The target was an XRE family transcriptional regulator from Bacteroidales.

Target sequence: MIRETISPVQNAGTQMSQEEKSWLNHSQMIANAMSARMKELGMTQKMLAEKMNCTQQYISKILKGRENLSLEAISKIENALYIHFLQMDE

Starting binder sequence: SKKEAAAEMIERSEKIIKKLKKKAKPKDAKDFAFFERKLKIVKKKFEKGKLTDQQAAFYLFLFSKFLKAVSPKTYEEQKDFLNALQEIFSQ

Here is the predicted structure of the unmutated complex.
């Protein structure tokens, strides 16, 4: 029952690297990429909020990696930070 | 095989997008444009043999969000397929 789509609790990411990879949600991956890119660009959360026309509080929530992002939000993040999640091998 | 899974992922994406565009509403235009760009990228990488598992998994994540946004009915029809592919590319 446990194997597949159901991850045990993390301590618990016990089912190998695959379970850990499947436990790691894409919202966290996006948040990590955002954080890294902001550091590269010297961009603060306030500056990003202004560029995305949203609140700094919203940016902070996204960066926690638990926000259920819409497709539109993901698009805005890519545009504002010059991230292209699918064009990585260049 | 992962190569066969990726090929079916792309083929089904193209068929579904074509079907959904016939009834696309103006409010969904940005979502179609965004997702169609991602499909184009993934297809090009697949044809060059450069599509990674992580890229495929992320594409499927976007596909699910796209379907939920533009056609919840289509999402329900495809969710088992999407979940199966997600599992393949998350290994």
């Amino acid at each position: 029952m446990i194997r597949e789509t159901i991850s045990p609790v993390q301590n618990a990411g016990t089912q190998m690297s695959q379970e850990e990879k499947s436990w790691l949600n894409h919202s966290q991956m996006i948040a990590n990429a955002m954080s890294a890119r902001m550091k590269e660009l010297g961009m603060t959360q306030k500056m990003l909020a202004e560029k995305m026309n949203c609140t700094q509080q919203y940016i902070s929530k996204i960066l926690k990696g638990r926000e259920n992002l819409s497709l539109e939000a993901i698009s805005k993040i890519e545009n504002a930070l010059y991230i292209h999640f699918l064009q990585m091998d260049e | 095989s992962k190569k066969e899974a990726a090929a079916e992922m792309i083929e089904r994406s193209e068929k579904i997008i074509k079907k959904l565009k016939k009834k696309a509403k103006p409010k969904d235009a940005k979502d179609f444009a965004f997702f169609e760009r991602k499909l184009k990228i993934v297809k090009k990488k697949f044809e060059k043999g450069k599509l990674t598992d992580q890229q495929a998994a992320f594409y499927l994540f976007l596909f699910s969000k796209f379907l939920k946004a533009v056609s919840p009915k289509t999402y329900e029809e495809q969710k088992d397929f999407l979940n199966a592919l997600q599992e393949i590319f998350s290994q």

All structures and binding effects below are model predictions, and experiments might show otherwise.

## Q55E and L62I

In binder helix 3, Q55 hydrogen-bonded to the backbone of target L86, and L62 contacted target L71 and I74. With Q55E and L62I in place, the binder was predicted to outbind the starting design, and this variant became the parent sequence. E55 lost the hydrogen bond but still touched L86, while I62 kept both partners. The contacts did not clearly explain the gain.

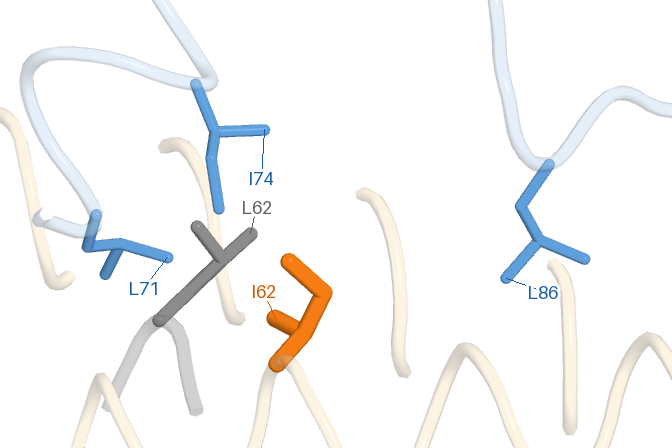
L62I near target L71, I74 and L86, with the old side chain gray, the new one orange and target residues blue. These views use one predicted model apiece and draw its polar contacts as dashes; the text counts only contacts that most of the models share.

## K38S and F66I

K38, in helix 2, formed a salt bridge with target E78 and touched target L86; F66, in helix 3, lay against target L71. If tested, K38S with F66I would be expected to come out far behind the parent sequence. The salt bridge disappeared, and although I66 still reached L71, neighboring binder residues lost contacts. Either smaller side chain may have loosened the fit.

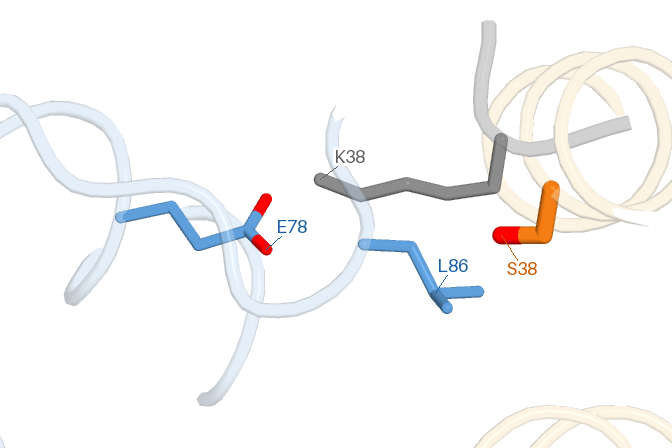
K38S with target E78 and L86.

## F34Y, L51V and Q86E

F34 (helix 2) rested on target L71, S75 and E78, loop residue L51 had no stable contact, and Q86 (helix 4) touched target Q18 and hydrogen-bonded to S22. Relative to the parent sequence, F34Y, L51V and Q86E made the predicted interaction stronger, and all were retained. Y34 kept its ring contacts and added a hydrogen bond to E78, while E86 bonded to target S22 and H26. Both new bonds plausibly contributed.

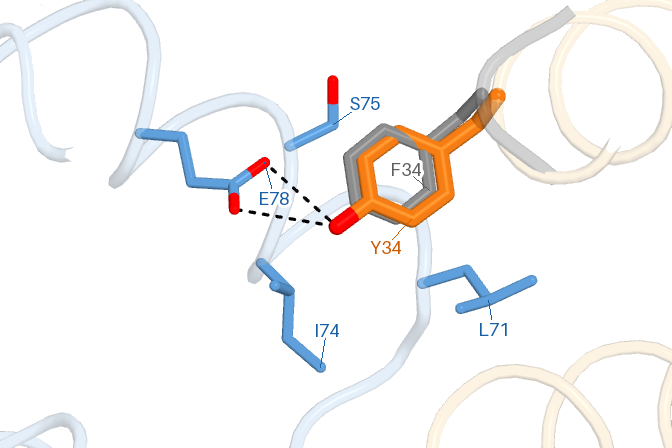
F34Y with target L71, I74, S75 and E78.

## Y34L, Y59W and F61L

Binder Y34 hydrogen-bonded to target E78, Y59 touched target L86, and F61 covered target S22, W23, H26 and I74. With Y34L, Y59W and F61L, the variant ranked far below the parent sequence in predicted binding. L34 lost E78, W59 only grazed L86, and L61 retained just H26. The leucines probably could not replace the broad aromatic surfaces.

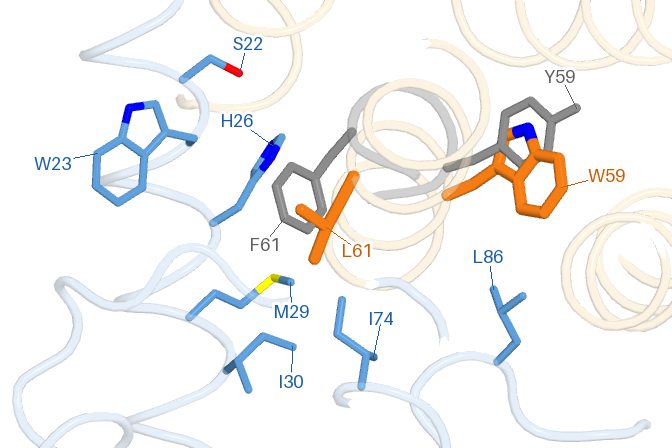
F61L and Y59W with target S22, W23, H26, I74 and L86.

## K44E and E47K

In helix 2, K44 touched target M88, and E47 had no lasting contact. The swap of K44E and E47K tended to leave modelled binding alone and was not adopted. E44 still touched M88, suggesting that this contact did not depend on charge.

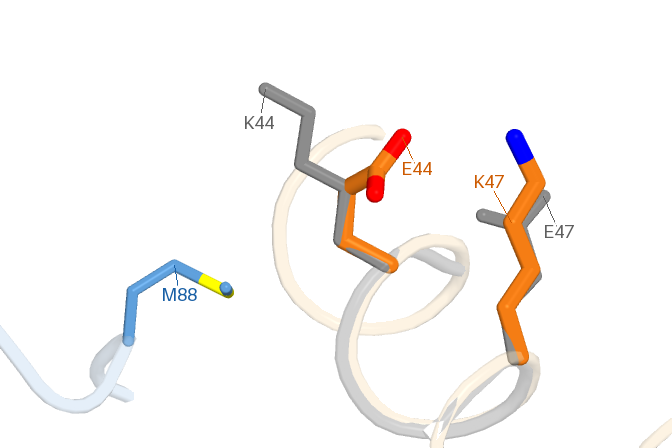
K44E and E47K with target M88.

## I41Y, K65I and K68D

Binder I41 lay against target L86, Q87 and M88. K65 hydrogen-bonded to target N68 and the L69 backbone, and K68 paired with target E19. The predicted effect of I41Y, K65I and K68D on binding was severely detrimental. The variant could not be placed reliably on the target. Tyrosine may have crowded its site, isoleucine lacks a hydrogen-bonding side chain, and aspartate could repel E19.

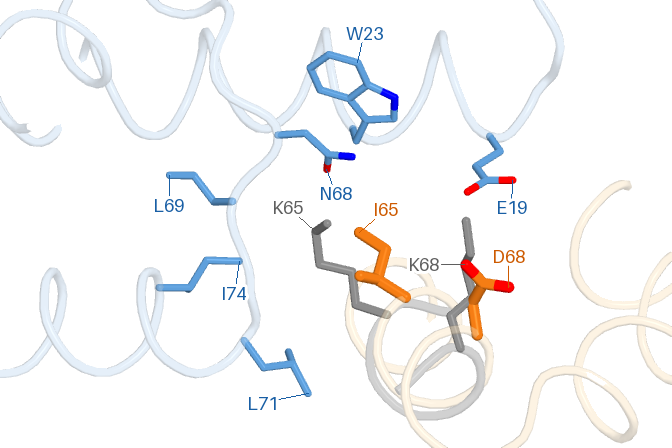
K65I and K68D, overlaid on the parent pose, near target E19, N68, L69, L71 and I74.

## K38A and E86Q

Binder K38 engaged target E78 and L86, and binder E86 bonded to target S22 and H26. With K38A and E86Q in place, the binder appeared in the model to match the parent sequence, which was kept. The salt bridge and the H26 bond were lost, but binder R37 reached target H84 and the L86 backbone, perhaps compensating. K38 thus seemed dispensable here, casting suspicion on F66I in the earlier K38S variant.

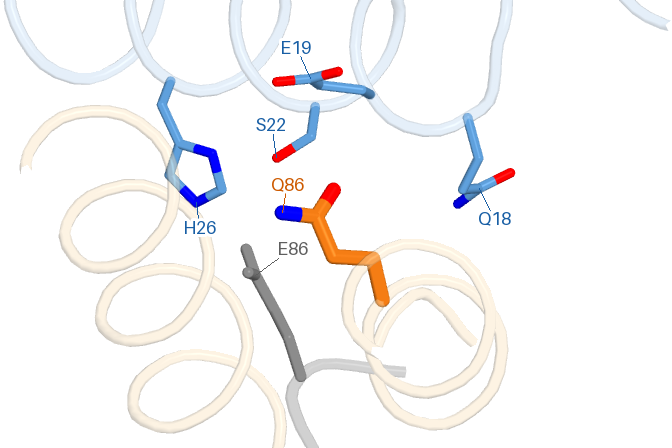
E86Q with target Q18, E19, S22 and H26.

## Y59F and K68H

In helix 3, Y59 touched target L86 and K68 formed a salt bridge with target E19. If tested, Y59F with K68H would be expected to come out level with the parent sequence; neither was carried forward. F59 kept its contact, whereas H68 made no consistent one. Neither the hydroxyl nor the salt bridge seemed essential.

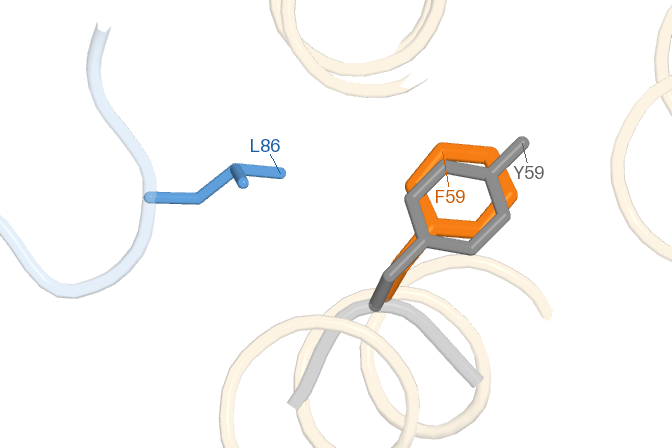
Y59F with target L86.

## I41Y, K65W and K68Q

Binder I41 contacted target L86 through M88, K65 engaged target N68, L69, L71 and I74, and K68 met target E19. Relative to the parent sequence, I41Y, K65W and K68Q made the predicted interaction far weaker. Again, no dependable binding pose emerged. Because K68H had been tolerated, I41Y or the loss of K65 was the likelier cause.

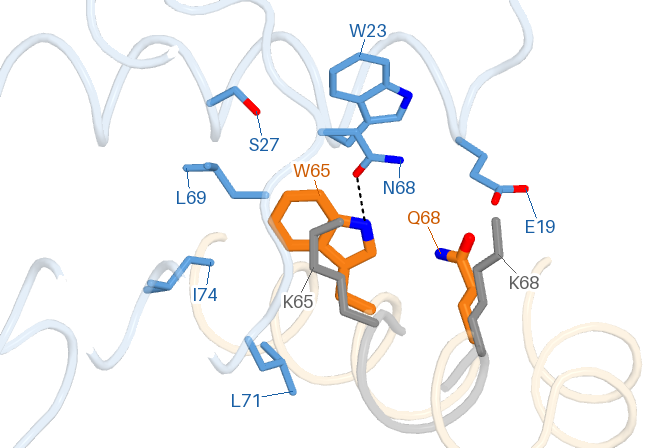
K65W and K68Q near target E19, W23, N68, L69, L71 and I74.

## R37F and E86Y

Binder R37 only brushed target S75, while binder E86 bonded to target S22 and H26. With R37F and E86Y, the variant ranked alongside the parent sequence in predicted binding and did not replace it. F37 found no stable partner. Y86 lay against S22 and H26 and bonded to target N25 and H26, apparently an even exchange.

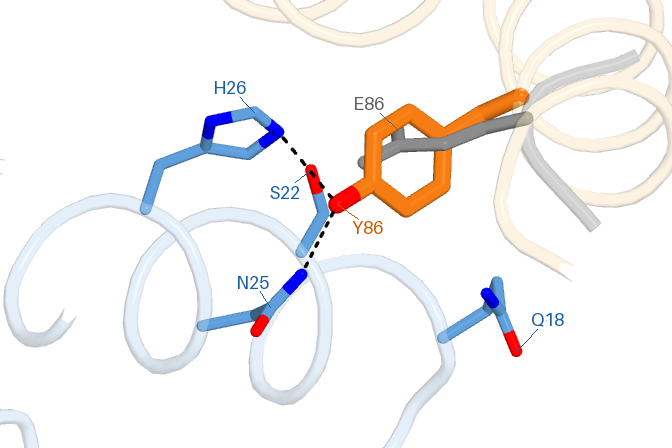
E86Y with target Q18, S22, N25 and H26.

## E55D and F58I

In helix 3, E55 touched target L86, and F58 sat against target M29, F85 and L86. Combining E55D and F58I worsened modelled binding sharply. D55 kept its contact, but I58 reached only F85, and binder I62 and K65 each lost a partner. Isoleucine was probably too small for this hydrophobic patch.

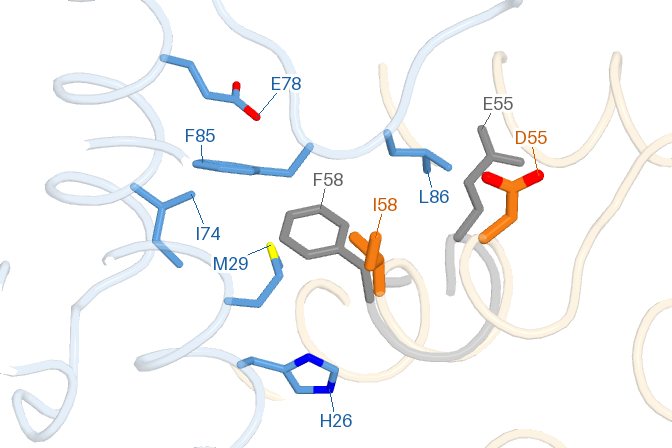
F58I and E55D with target H26, M29, F85 and L86.

## Y34F, I62L and E86Q

Binder Y34 bonded to target E78, I62 touched target L71 and I74, and E86 bonded to target S22 and H26. The predicted effect of reverting these with Y34F, I62L and E86Q was detrimental. The bonds to E78 and H26 vanished, while L62 kept both contacts. As E86Q had been tolerated alongside K38A, position 34 or 62 more likely mattered.

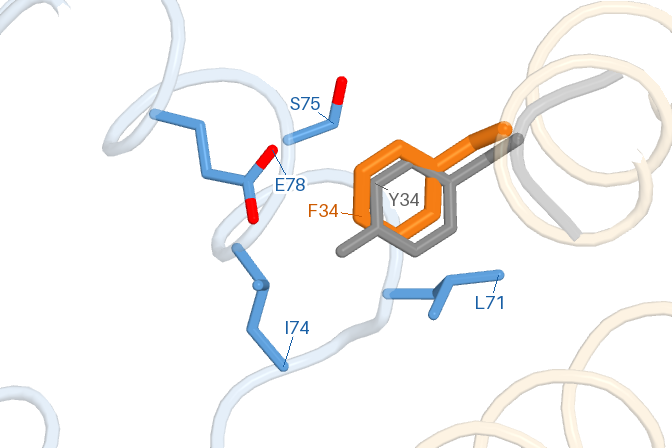
Y34F with target L71, I74, S75 and E78.

## E55D, F58L and F61Y

Binder E55 touched target L86, F58 touched target M29, F85 and L86, and F61 spanned target S22, W23, H26 and I74. With E55D, F58L and F61Y in place, the binder was predicted to underperform the parent sequence by a wide margin. L58 lost M29 and Y61 lost S22. This again suggested a need for the ring at 58, although E55D accompanied both replacements.

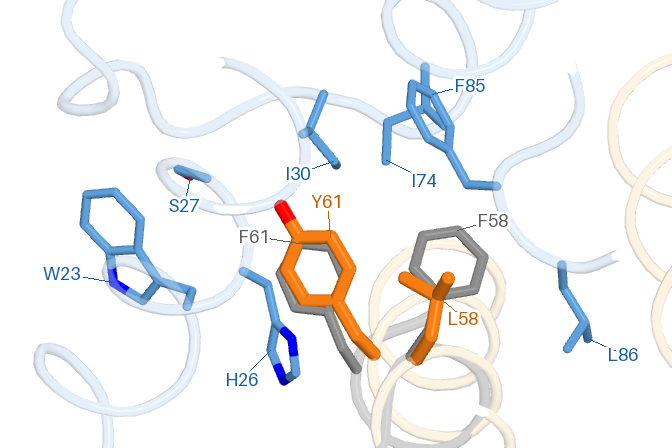
F61Y and F58L with target W23, H26, I74, F85 and L86.

## A57S, F61L and K65D

Along helix 3, A57 grazed target H26, F61 covered target S22, W23, H26 and I74, and K65 bonded to target N68 and L69. If tested, A57S with F61L and K65D would be expected to fall far behind the parent sequence. S57 remained marginal, L61 lost S22 and W23 while gaining target I30, and D65 touched only target L71. Aspartate lacks lysine's reach and donor group, which probably compounded the loss of the ring.

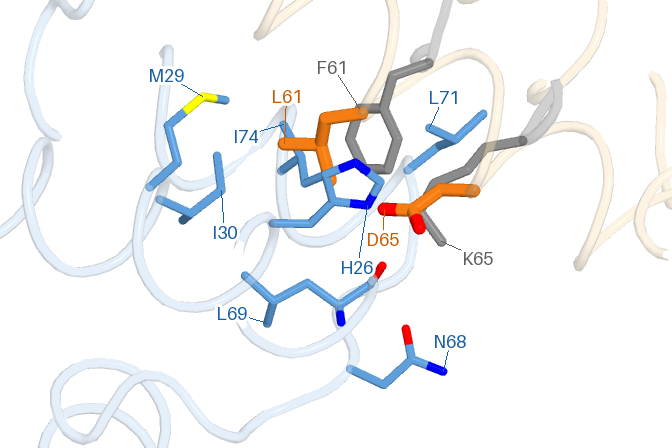
F61L and K65D with target H26, I30, N68, L69, L71 and I74.

## D31P and K44E

In helix 2, D31 touched target L71 and K44 touched target M88. Relative to the parent sequence, D31P and K44E made the predicted interaction stronger, and both were retained. P31 hardly reached L71, and E44 kept M88. K44E had been neutral alongside E47K, hinting that D31P was responsible, perhaps by removing a charge beside hydrophobic L71. No new favorable contact accounted for the gain.

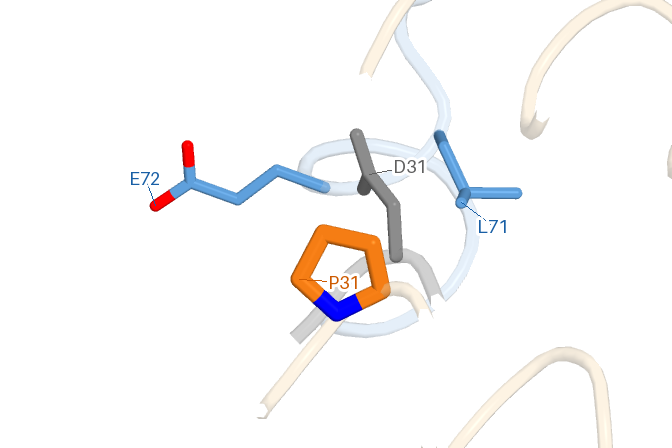
D31P with target L71 and E72.

## E55A and Y75G

Binder E55 touched target L86 and lay near the like-charged target D89; Y75, in helix 4, hydrogen-bonded to target E19. With E55A and Y75G, the variant ranked alongside the parent sequence in predicted binding and was not adopted. The E19 bond and two contacts with target M88 were lost, while binder T52 bonded to D89 and K45 paired with target E90. These changes may have balanced out.

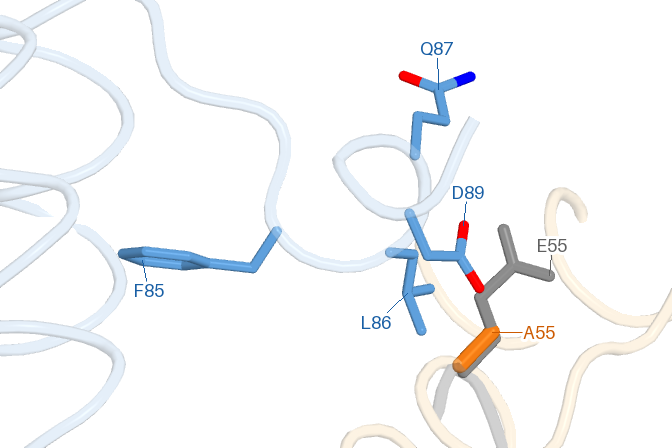
E55A with target F85, L86, Q87 and D89.

## Final design and target preferences

The best design carried D31P, F34Y, K44E, L51V, Q55E, L62I and Q86E. It was predicted to bind far better than the starting design, with a confidently modelled interface.

Final binder sequence: SKKEAAAEMIERSEKIIKKLKKKAKPKDAKPFAYFERKLKIVKEKFEKGKVTDQEAAFYLFIFSKFLKAVSPKTYEEQKDFLNALEEIFSQ

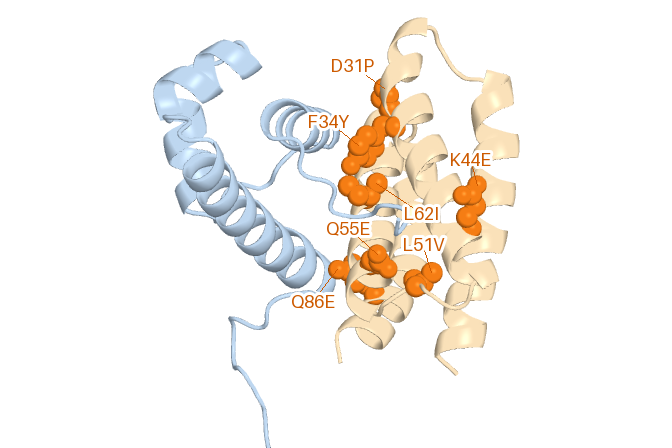
The final complex, with the target pale blue, the binder pale orange and mutated side chains as orange spheres.

Although no mutation was tested alone, the predictions favored an aromatic and hydrophobic core on binder helices 2 and 3. F58 faced target M29, F85 and L86, and F61 faced target W23, H26 and I74. I62 and F66 covered target L71, while the compact I41 fitted against target L86 through M88. The preferred polar anchors were a tyrosine at 34, bonding to target E78, and a lysine at 65, reaching target N68 and the L69 backbone.

Binder positions 37, 38, 44, 55, 59, 68, 75 and 86 each tolerated at least one substitution. The predictions disfavored every variant that replaced F58, F61, K65 or F66, removed the hydroxyl at 34, or enlarged I41 to tyrosine.